# Nanobody substitutions at the surface of an SprT-like domain

## Sequences and site

The target was an SprT-like domain-containing protein, possibly a single domain of it: MLYLETTGYNYSQRRCEDIVLWFVAKYLPRHKLDITVNHRGLLREGVYGWCTVQDCDHRPRAFEIELHNRMDPILYTQTLLHELWHVYQHVKGNLKDKGSKRFWKGTDYSLADYSNQPWELEAMEMEIKLYHCYIGLGPESHGKGTPFPNRLTSS

The starting binder was a 122-residue nanobody (VHH): QVQLQESGGGLVQAGGSLRLSCAASGSLSSYLGTGWYRQAPGKEREFVATIISNGGTLYADSVKGRFTISRDNAKNTVYLQMNSLKPEDTAVYYCAVFGPGRGGPYSHKIYWGQGTQVTVSS

Predicted structure:
């Protein structure tokens, strides 16, 4: 069961929902998740997106994704998929926050530079792969193979 | 931050080859990855190829087998070798660098070059 809320300005709500529903159906079909995707100006903060755990450190299931508004469709889709991969990493237990520390597969990487953070390296690779899967370069289509609601109520 | 300058574009006959270069003003080894995107007139910008910091490469299916991305860290330059060019490859090609943002964890930022025109005549 997915609880999805979309908020903010200057984005395509349909595009956001289609991507999240496709991703969850394909990669996290059996988890009960609460995802909020908020769209606002982020360029003064120097980022296009972030993903934050909203509930707890152990087995997190509630997340906020923030995305820069006014992105072209390719950049938007890749950025959203990047942040959704961080949801995957948290849900599967590969990425864990404990207080101010961040662990990757059990190892403390809290002091790693951005370019050497294993979760970011993985998310960068996956955003490109997921983008290719999503846009249907082969016979795969959005939401195919797993029945679930096309739209969940916002909270 | 990093400034990117593409070069190597031009007019070429179908079946021909071009090599694009993207020179960076700073060390490319400090970024998560470097890539090429393209945009044809009246179309959305599309992914072409990426090389990430660990050396892994990814390609759009439309260019796989014909295009090769590579990086020379000593020269802070990324290359796109384009072979067996088709009229459908006609576009402005943009270099992109994926790198450190100024935000918290899970942030990223994309830096774009100004683009170089590739025109493939039939």
């Amino acid at each position: 069961m997915l609880y999805l809320e979309t908020t903010g300005y200057n984005y395509s709500q349909r595009r956001c929902e289609d991507i999240v529903l496709w991703f969850v159906a394909k990669y996290l079909p059996r988890h009960k998740l609460d995802i909020t995707v908020n769209h606002r100006g982020l360029l003064r903060e120097g980022v296009y997106g972030w993903c934050t755990v909203q509930d707890c450190d152990h087995r997190p299931r509630a997340f906020e994704i923030e995305l820069h508004n006014r992105m072209d469709p390719i950049l938007y889709t890749q950025t959203l998929l990047h942040e959704l991969w961080h949801v995957y990493q948290h849900v599967k237990g590969n990425l864990k926050d404990k207080g101010s520390k961040r662990f990757w597969k059990g190892t403390d990487y809290s002091l790693a530079d951005y370019s050497n953070q294993p979760w970011e390296l993985e998310a960068m690779e996956m955003e490109i792969k997921l983008y290719h899967c999503y846009i249907g370069l082969g016979p795969e289509s959005h939401g195919k193979g797993t029945p679930f609601p096309n739209r969940l109520t916002s909270s | 931050q990093v400034q990117l300058q593409e070069s190597g574009g031009g007019l070429v006959q179908a079946g021909g080859s071009l090599r694009l270069s993207c020179a960076a003003s700073g060390s490319l080894s400090s970024y998560l990855g470097t890539g090429w995107y393209r945009q044809a007139p009246g179309k959305e910008r599309e992914f072409v190829a990426t090389i990430i910091s660990n050396g892994g490469t990814l390609y759009a299916d439309s260019v796989k087998g014909r295009f090769t991305i590579s990086r020379d860290n000593a020269k802070n330059t990324v290359y796109l070798q384009m072979n067996s060019l088709k009229p459908e490859d006609t576009a402005v090609y943009y270099c992109a660098v994926f790198g450190p943002g100024r935000g918290g964890p899970y942030s990223h930022k994309i830096y774009w070059g100004q683009g170089t025109q590739v025109t493939v005549s039939s």

The site comprised target residues Leu43 to Trp50, running from a helix through a loop into a strand, Arg102 on another strand, and mostly helical surfaces between Asp72 and Glu83 and between Tyr114 and His132. Numbering is sequential along each chain and follows no antibody scheme.

All structures and binding outcomes were computed predictions, not measurements. At each step, a script applied one or two substitutions to the best design so far. The starting nanobody could not be placed reliably on the target.

## CDR3 and CDR1

In step 1, the binder was altered by S107Q and I110P in CDR3, and its predicted grip on the target loosened. Glutamine lengthened a small polar side chain, while proline removed a backbone hydrogen-bond donor. Neither design had a dependable pose to explain the loss, and the pair was discarded.

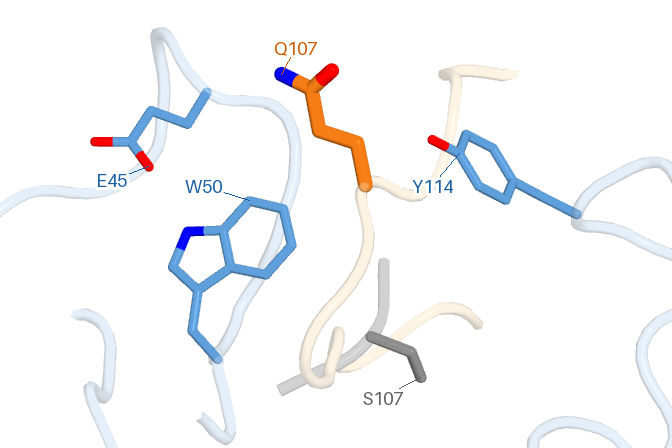
S107Q is shown with the old binder laid onto the new pose, the old side chain in gray, the new in orange, and target Glu45, Trp50 and Tyr114 in blue. Dashes in these pictures mark polar contacts in a single prediction; a bond that most other predictions lack is treated as absent in the text.

With F98R in step 2, the modelled complex seemed about as tightly bound as before. Exchanging an aromatic ring for a positive charge near the start of CDR3 left the binder's placement uncertain, and the starting design was retained.

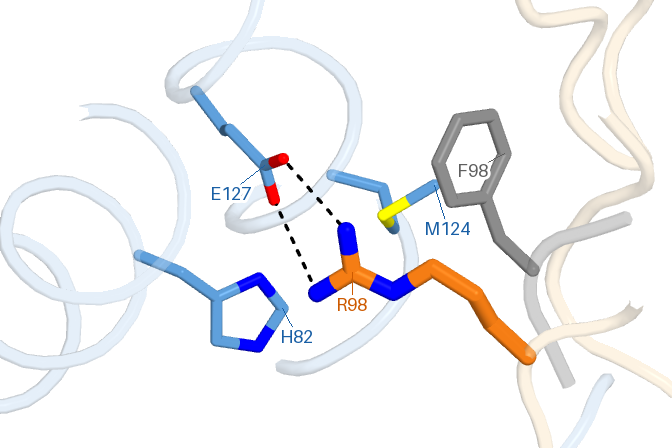
F98R is shown with target His82, Met124 and Glu127.

In step 3, the predicted effect of Y31N in CDR1 and G101S in CDR3 on binding was negative. One removed an aromatic ring and the other replaced a flexible glycine. No trustworthy contacts distinguished their contributions, and neither was kept.

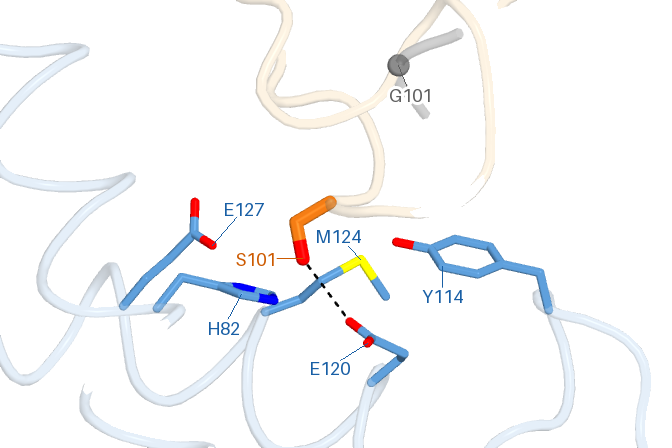
G101S is shown with target Tyr114, Glu120 and Met124, the old binder overlaid on the new pose.

The step 4 variant, P100M with P105D, was predicted to roughly preserve affinity. Two rigid CDR3 prolines gave way to a flexible nonpolar residue and an acidic one. The pose remained unresolved, so the pair offered no structural lesson, and it was not adopted.

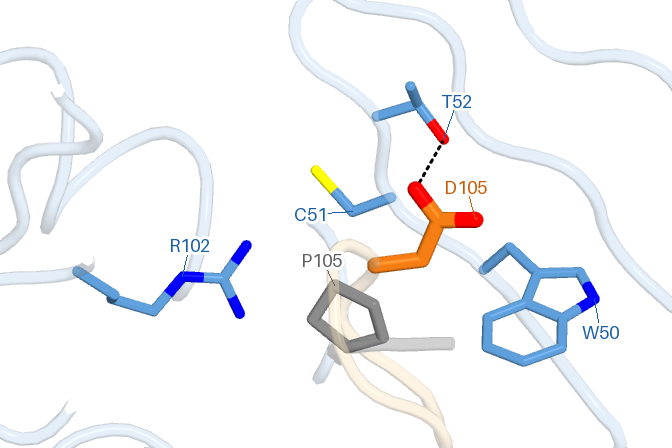
P105D is shown with target Trp50, Cys51, Thr52 and Arg102.

With G99F in step 5, computed binding came out weaker than for the best design so far. A bulky ring in place of glycine may have restricted the shape of CDR3, although no reliable structure supported that inference. Gly99 stayed.

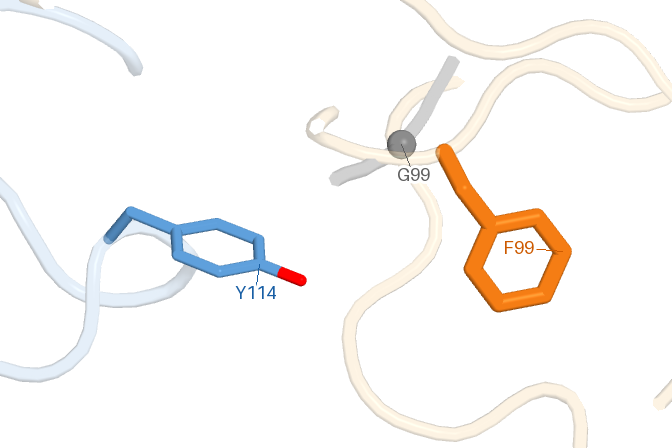
G99F is shown with target Tyr114.

Under K109L in step 6, predicted binding to the target was impaired. This CDR3 position lost its positive charge and gained a branched hydrocarbon. With the interface still undefined, the cause was unclear, and leucine was rejected.

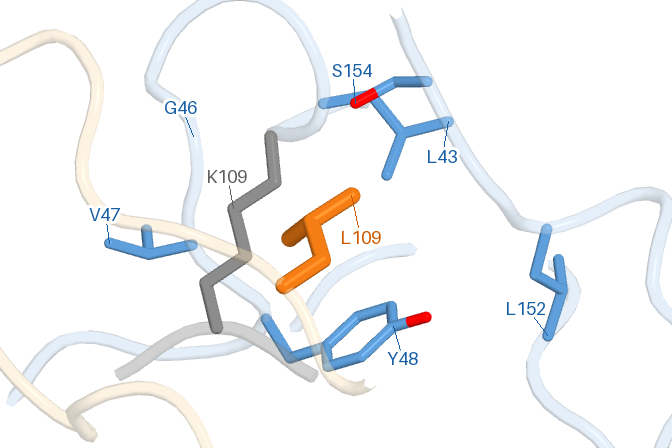
K109L is shown with target Leu43, Gly46, Val47 and Tyr48.

Step 7 altered the binder by Y31E, which loosened its modelled grip, and the substitution was dropped. Both variants lacking this CDR1 tyrosine had now fared worse, suggesting some value in the ring, but no dependable contact showed why.

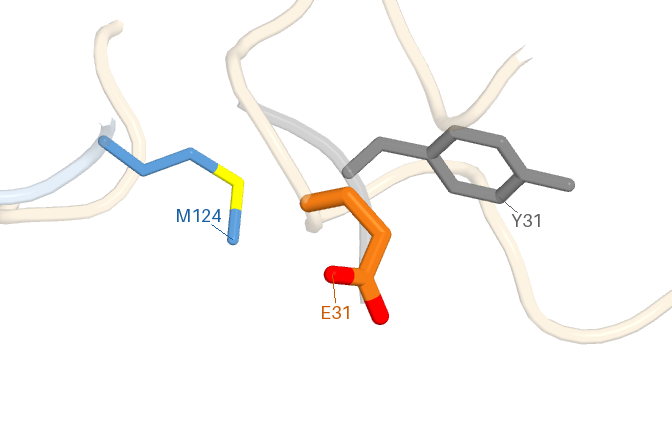
Y31E is shown with target Met124, the old binder superimposed on the new pose.

## CDR2 and the other loops

With S53L in CDR2 and G103N in CDR3, the predicted complex of step 8 seemed more loosely bound. Both substitutions enlarged small residues, but the binder's position was too uncertain to implicate either. The starting sequence remained the best design so far.

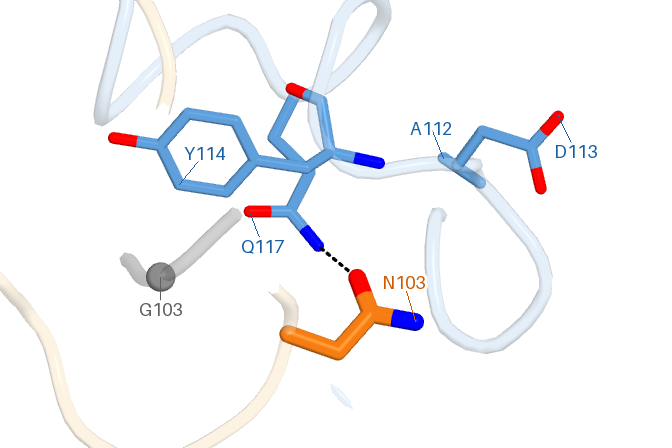
G103N is shown with target Asp113, Tyr114 and Gln117, the old binder laid onto the new pose.

In step 9, the effect of S30D and I52L on predicted binding was strongly positive. The nanobody now adopted a well-defined pose, in which Asp30 of CDR1 grazed target Ser115 and Leu52 of CDR2 lightly contacted target Leu121 and Met124. Leucine branches farther from the backbone than isoleucine and may have suited this nonpolar helical patch better. Such faint contacts did not explain so large a gain, however, and neither substitution was tested alone. Both were carried forward.

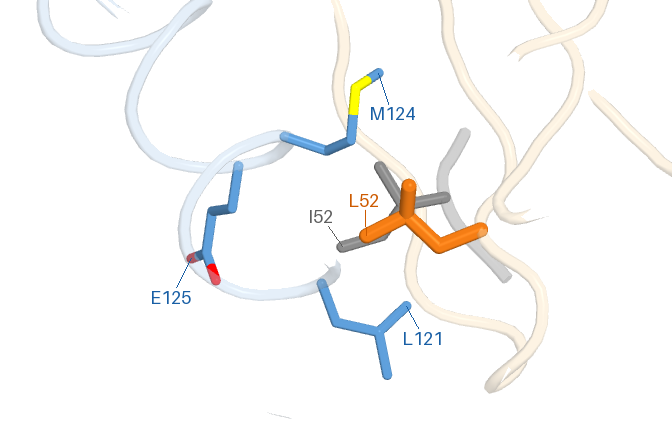
I52L is shown with target Leu121, Met124 and Glu125.

The step 10 variant, P105Y with K109P in CDR3, was predicted to lower affinity sharply. Binder Pro105 had rested against target Arg102, and binder Lys109 against target Gly46; afterward, the nanobody could no longer be placed reliably. Removing one proline and introducing another may have reshaped the loop. The pair was discarded.

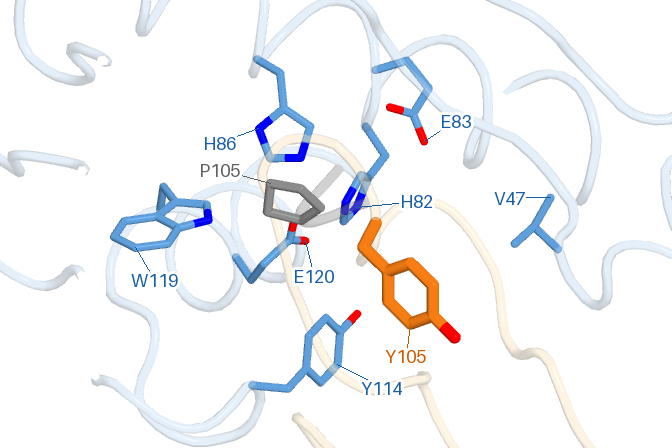
P105Y is shown with target His82, Tyr114 and Trp119, the variant laid onto the earlier design's pose.

With G56K in CDR2 and H108L in CDR3, computed binding in step 11 came out stronger than for the best design so far. Gly56 had made no consistent contact, whereas Lys56 lay against target Glu125 and formed a salt bridge with it, despite the nearby positive charge of target Lys129. Leu108 preserved the histidine's contact with target His82 and its main-chain hydrogen bonds to the backbone of target Tyr48 and Gly49.

Elsewhere, binder Leu52 settled against target Met124, and binder Tyr106 gained a hydrogen bond to target Asp97 and contact with target Trp119. The salt bridge was a plausible contributor, but its share could not be separated from that of the leucine. Both substitutions were kept.

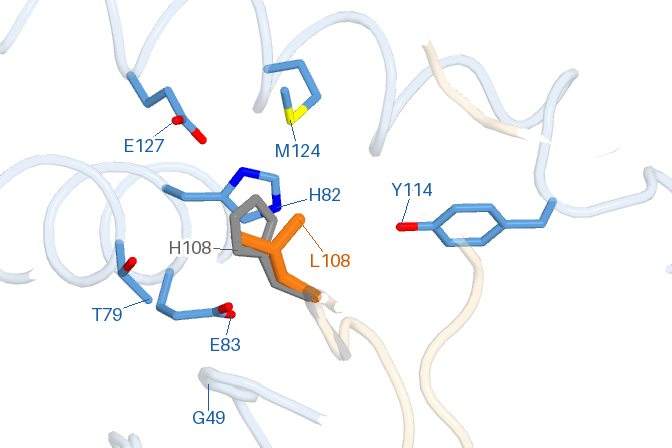
H108L is shown with target Gly49, Thr79, His82 and Glu83.

## The two ends of CDR3

Under K109F in step 12, predicted binding improved. The lysine had contacted only target Gly46, whereas phenylalanine spread across target Leu43, Gly46, Val47 and Tyr48. Covering this largely nonpolar patch apparently outweighed two lost contacts, binder Glu44 with target Ile74 and binder Tyr106 with target Trp119. Leucine had fared worse here in step 6, so hydrophobicity alone was an insufficient explanation: the flat ring, the already established pose, or both may have mattered. Phe109 was carried forward.

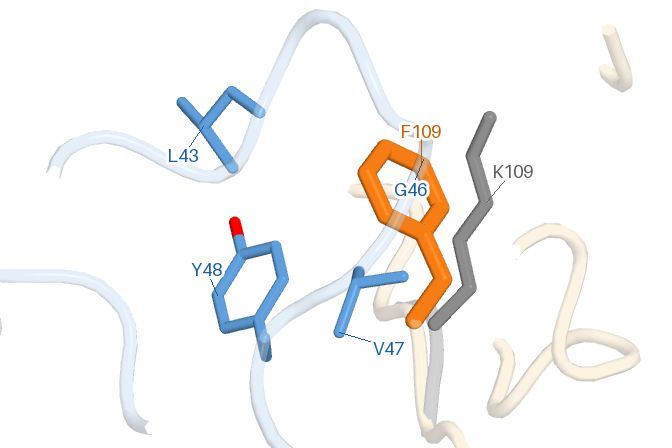
K109F is shown with target Leu43, Gly46, Val47 and Tyr48.

In step 13, the binder was altered by F98R, and its modelled grip tightened. Arginine kept the phenylalanine's contact with target Met124 while adding a hydrogen bond to target Thr79 and a salt bridge with target Glu127. Its hydrocarbon stem and charged tip thus appeared to match a spot combining nonpolar and acidic groups. Binder Ile110 also replaced binder Trp112 against target Leu75. The same substitution had been neutral in step 2, suggesting that arginine helped only once the surrounding interface held it near its partners. It was retained.

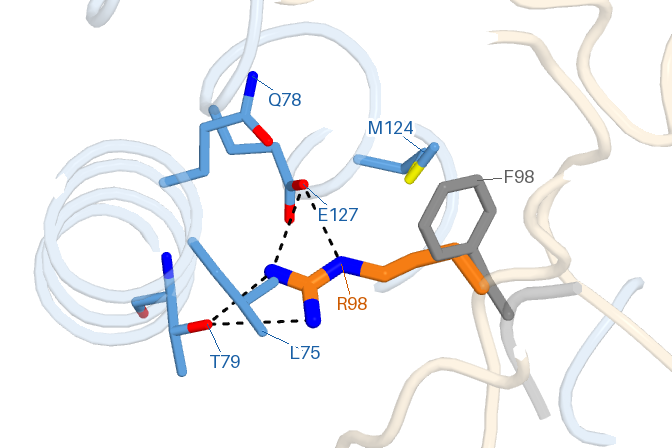
F98R is shown with target Leu75, Thr79, Met124 and Glu127.

## The loops facing target Tyr114 and Ser115

With S53Y and G99F in step 14, the predicted complex seemed far more loosely bound. Binder Ser53 had hydrogen-bonded to the backbone of target Ser115, and binder Gly99 had just reached target Tyr114. With two large rings in their places, no dependable pose remained. Crowding or loss of the serine's bond could have been responsible, consistent with steps 5 and 8, although position 53 was never changed alone. Neither substitution was kept.

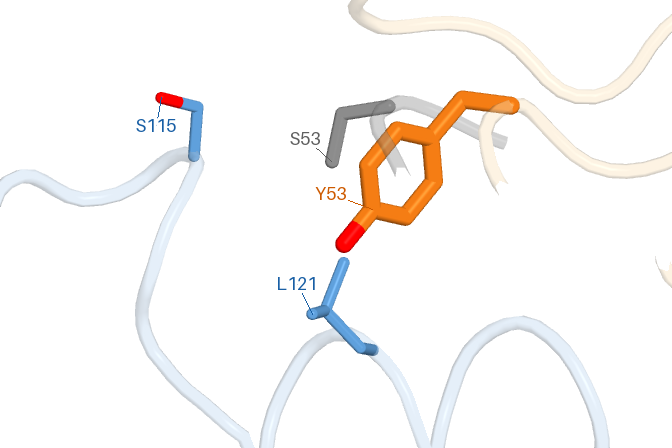
S53Y is shown with target Ser115 and Leu121.

In step 15, the effect of D30S and P100I on computed binding was strongly negative. The restored Ser30 brushed target Tyr114, where aspartate had brushed Ser115. Ile100 kept the proline's contact with target Tyr114 and added one with Glu120, and binder Leu32 gained contact with target Ser115. However, framework Tyr37 of the binder parted from target Ile74 and Gln78, and binder Arg102 lost its hydrogen bond to the backbone of target Leu43. These distant losses suggested a shift in how the nanobody sat, which either substitution might have caused. Both were rejected.

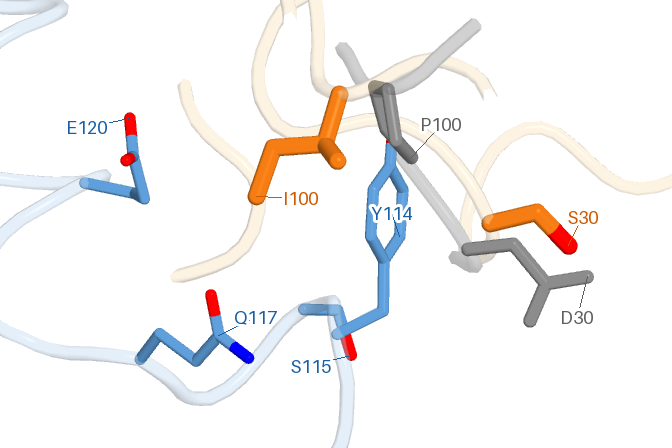
P100I and D30S are shown with target Tyr114, Ser115, Gln117 and Glu120.

## The interface as a whole

The best design overall came from step 13 and carried S30D, I52L, G56K, F98R, H108L and K109F. It had a confidently modelled interface and was predicted to bind far better than the starting nanobody.

Its sequence was: QVQLQESGGGLVQAGGSLRLSCAASGSLSDYLGTGWYRQAPGKEREFVATILSNGKTLYADSVKGRFTISRDNAKNTVYLQMNSLKPEDTAVYYCAVRGPGRGGPYSLFIYWGQGTQVTVSS

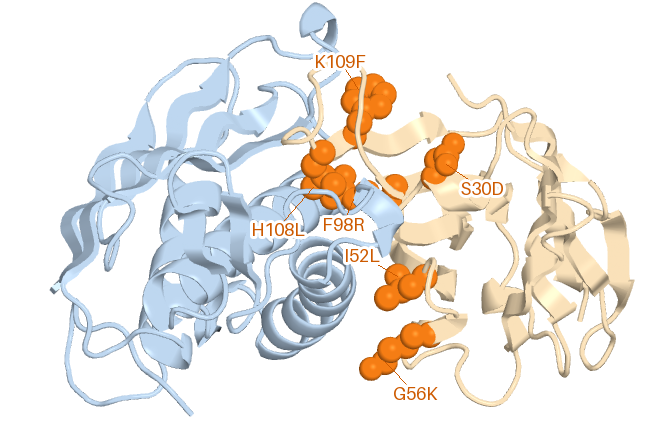
The whole final complex is shown with the target in pale blue, the binder in pale orange, and side chains that differ from the start as orange spheres.

The predictions favored a CDR3 that engaged the target's Leu43 to Trp50 segment through both backbone and side chains. Binder Arg102, Gly103 and Leu108 hydrogen-bonded to its main chain, while Ser107, Ile110 and an aromatic residue at 109 covered its nonpolar surface. Framework Tyr37 and Glu44 of the binder extended the interface to target Pro73, Ile74 and Gln78.

Along the target helix from Glu120 to His132, the favored design combined packing by binder Leu32, Phe47, Thr50, Leu52 and Leu58 with positive side chains at 56 and 98, opposite target Glu125 and Glu127. Of the retained substitutions, only Phe109 and Arg98 were supported individually, and only in a binder that already had a defined pose.

Near target Tyr114 and Ser115, the predictions favored small residues at binder positions 53 and 99 and retention of Asp30 together with Pro100. They disfavored bulk at 53 or 99, replacement of binder Tyr31, and relocation of a CDR3 proline from 105 to 109, although much of that evidence came from paired substitutions.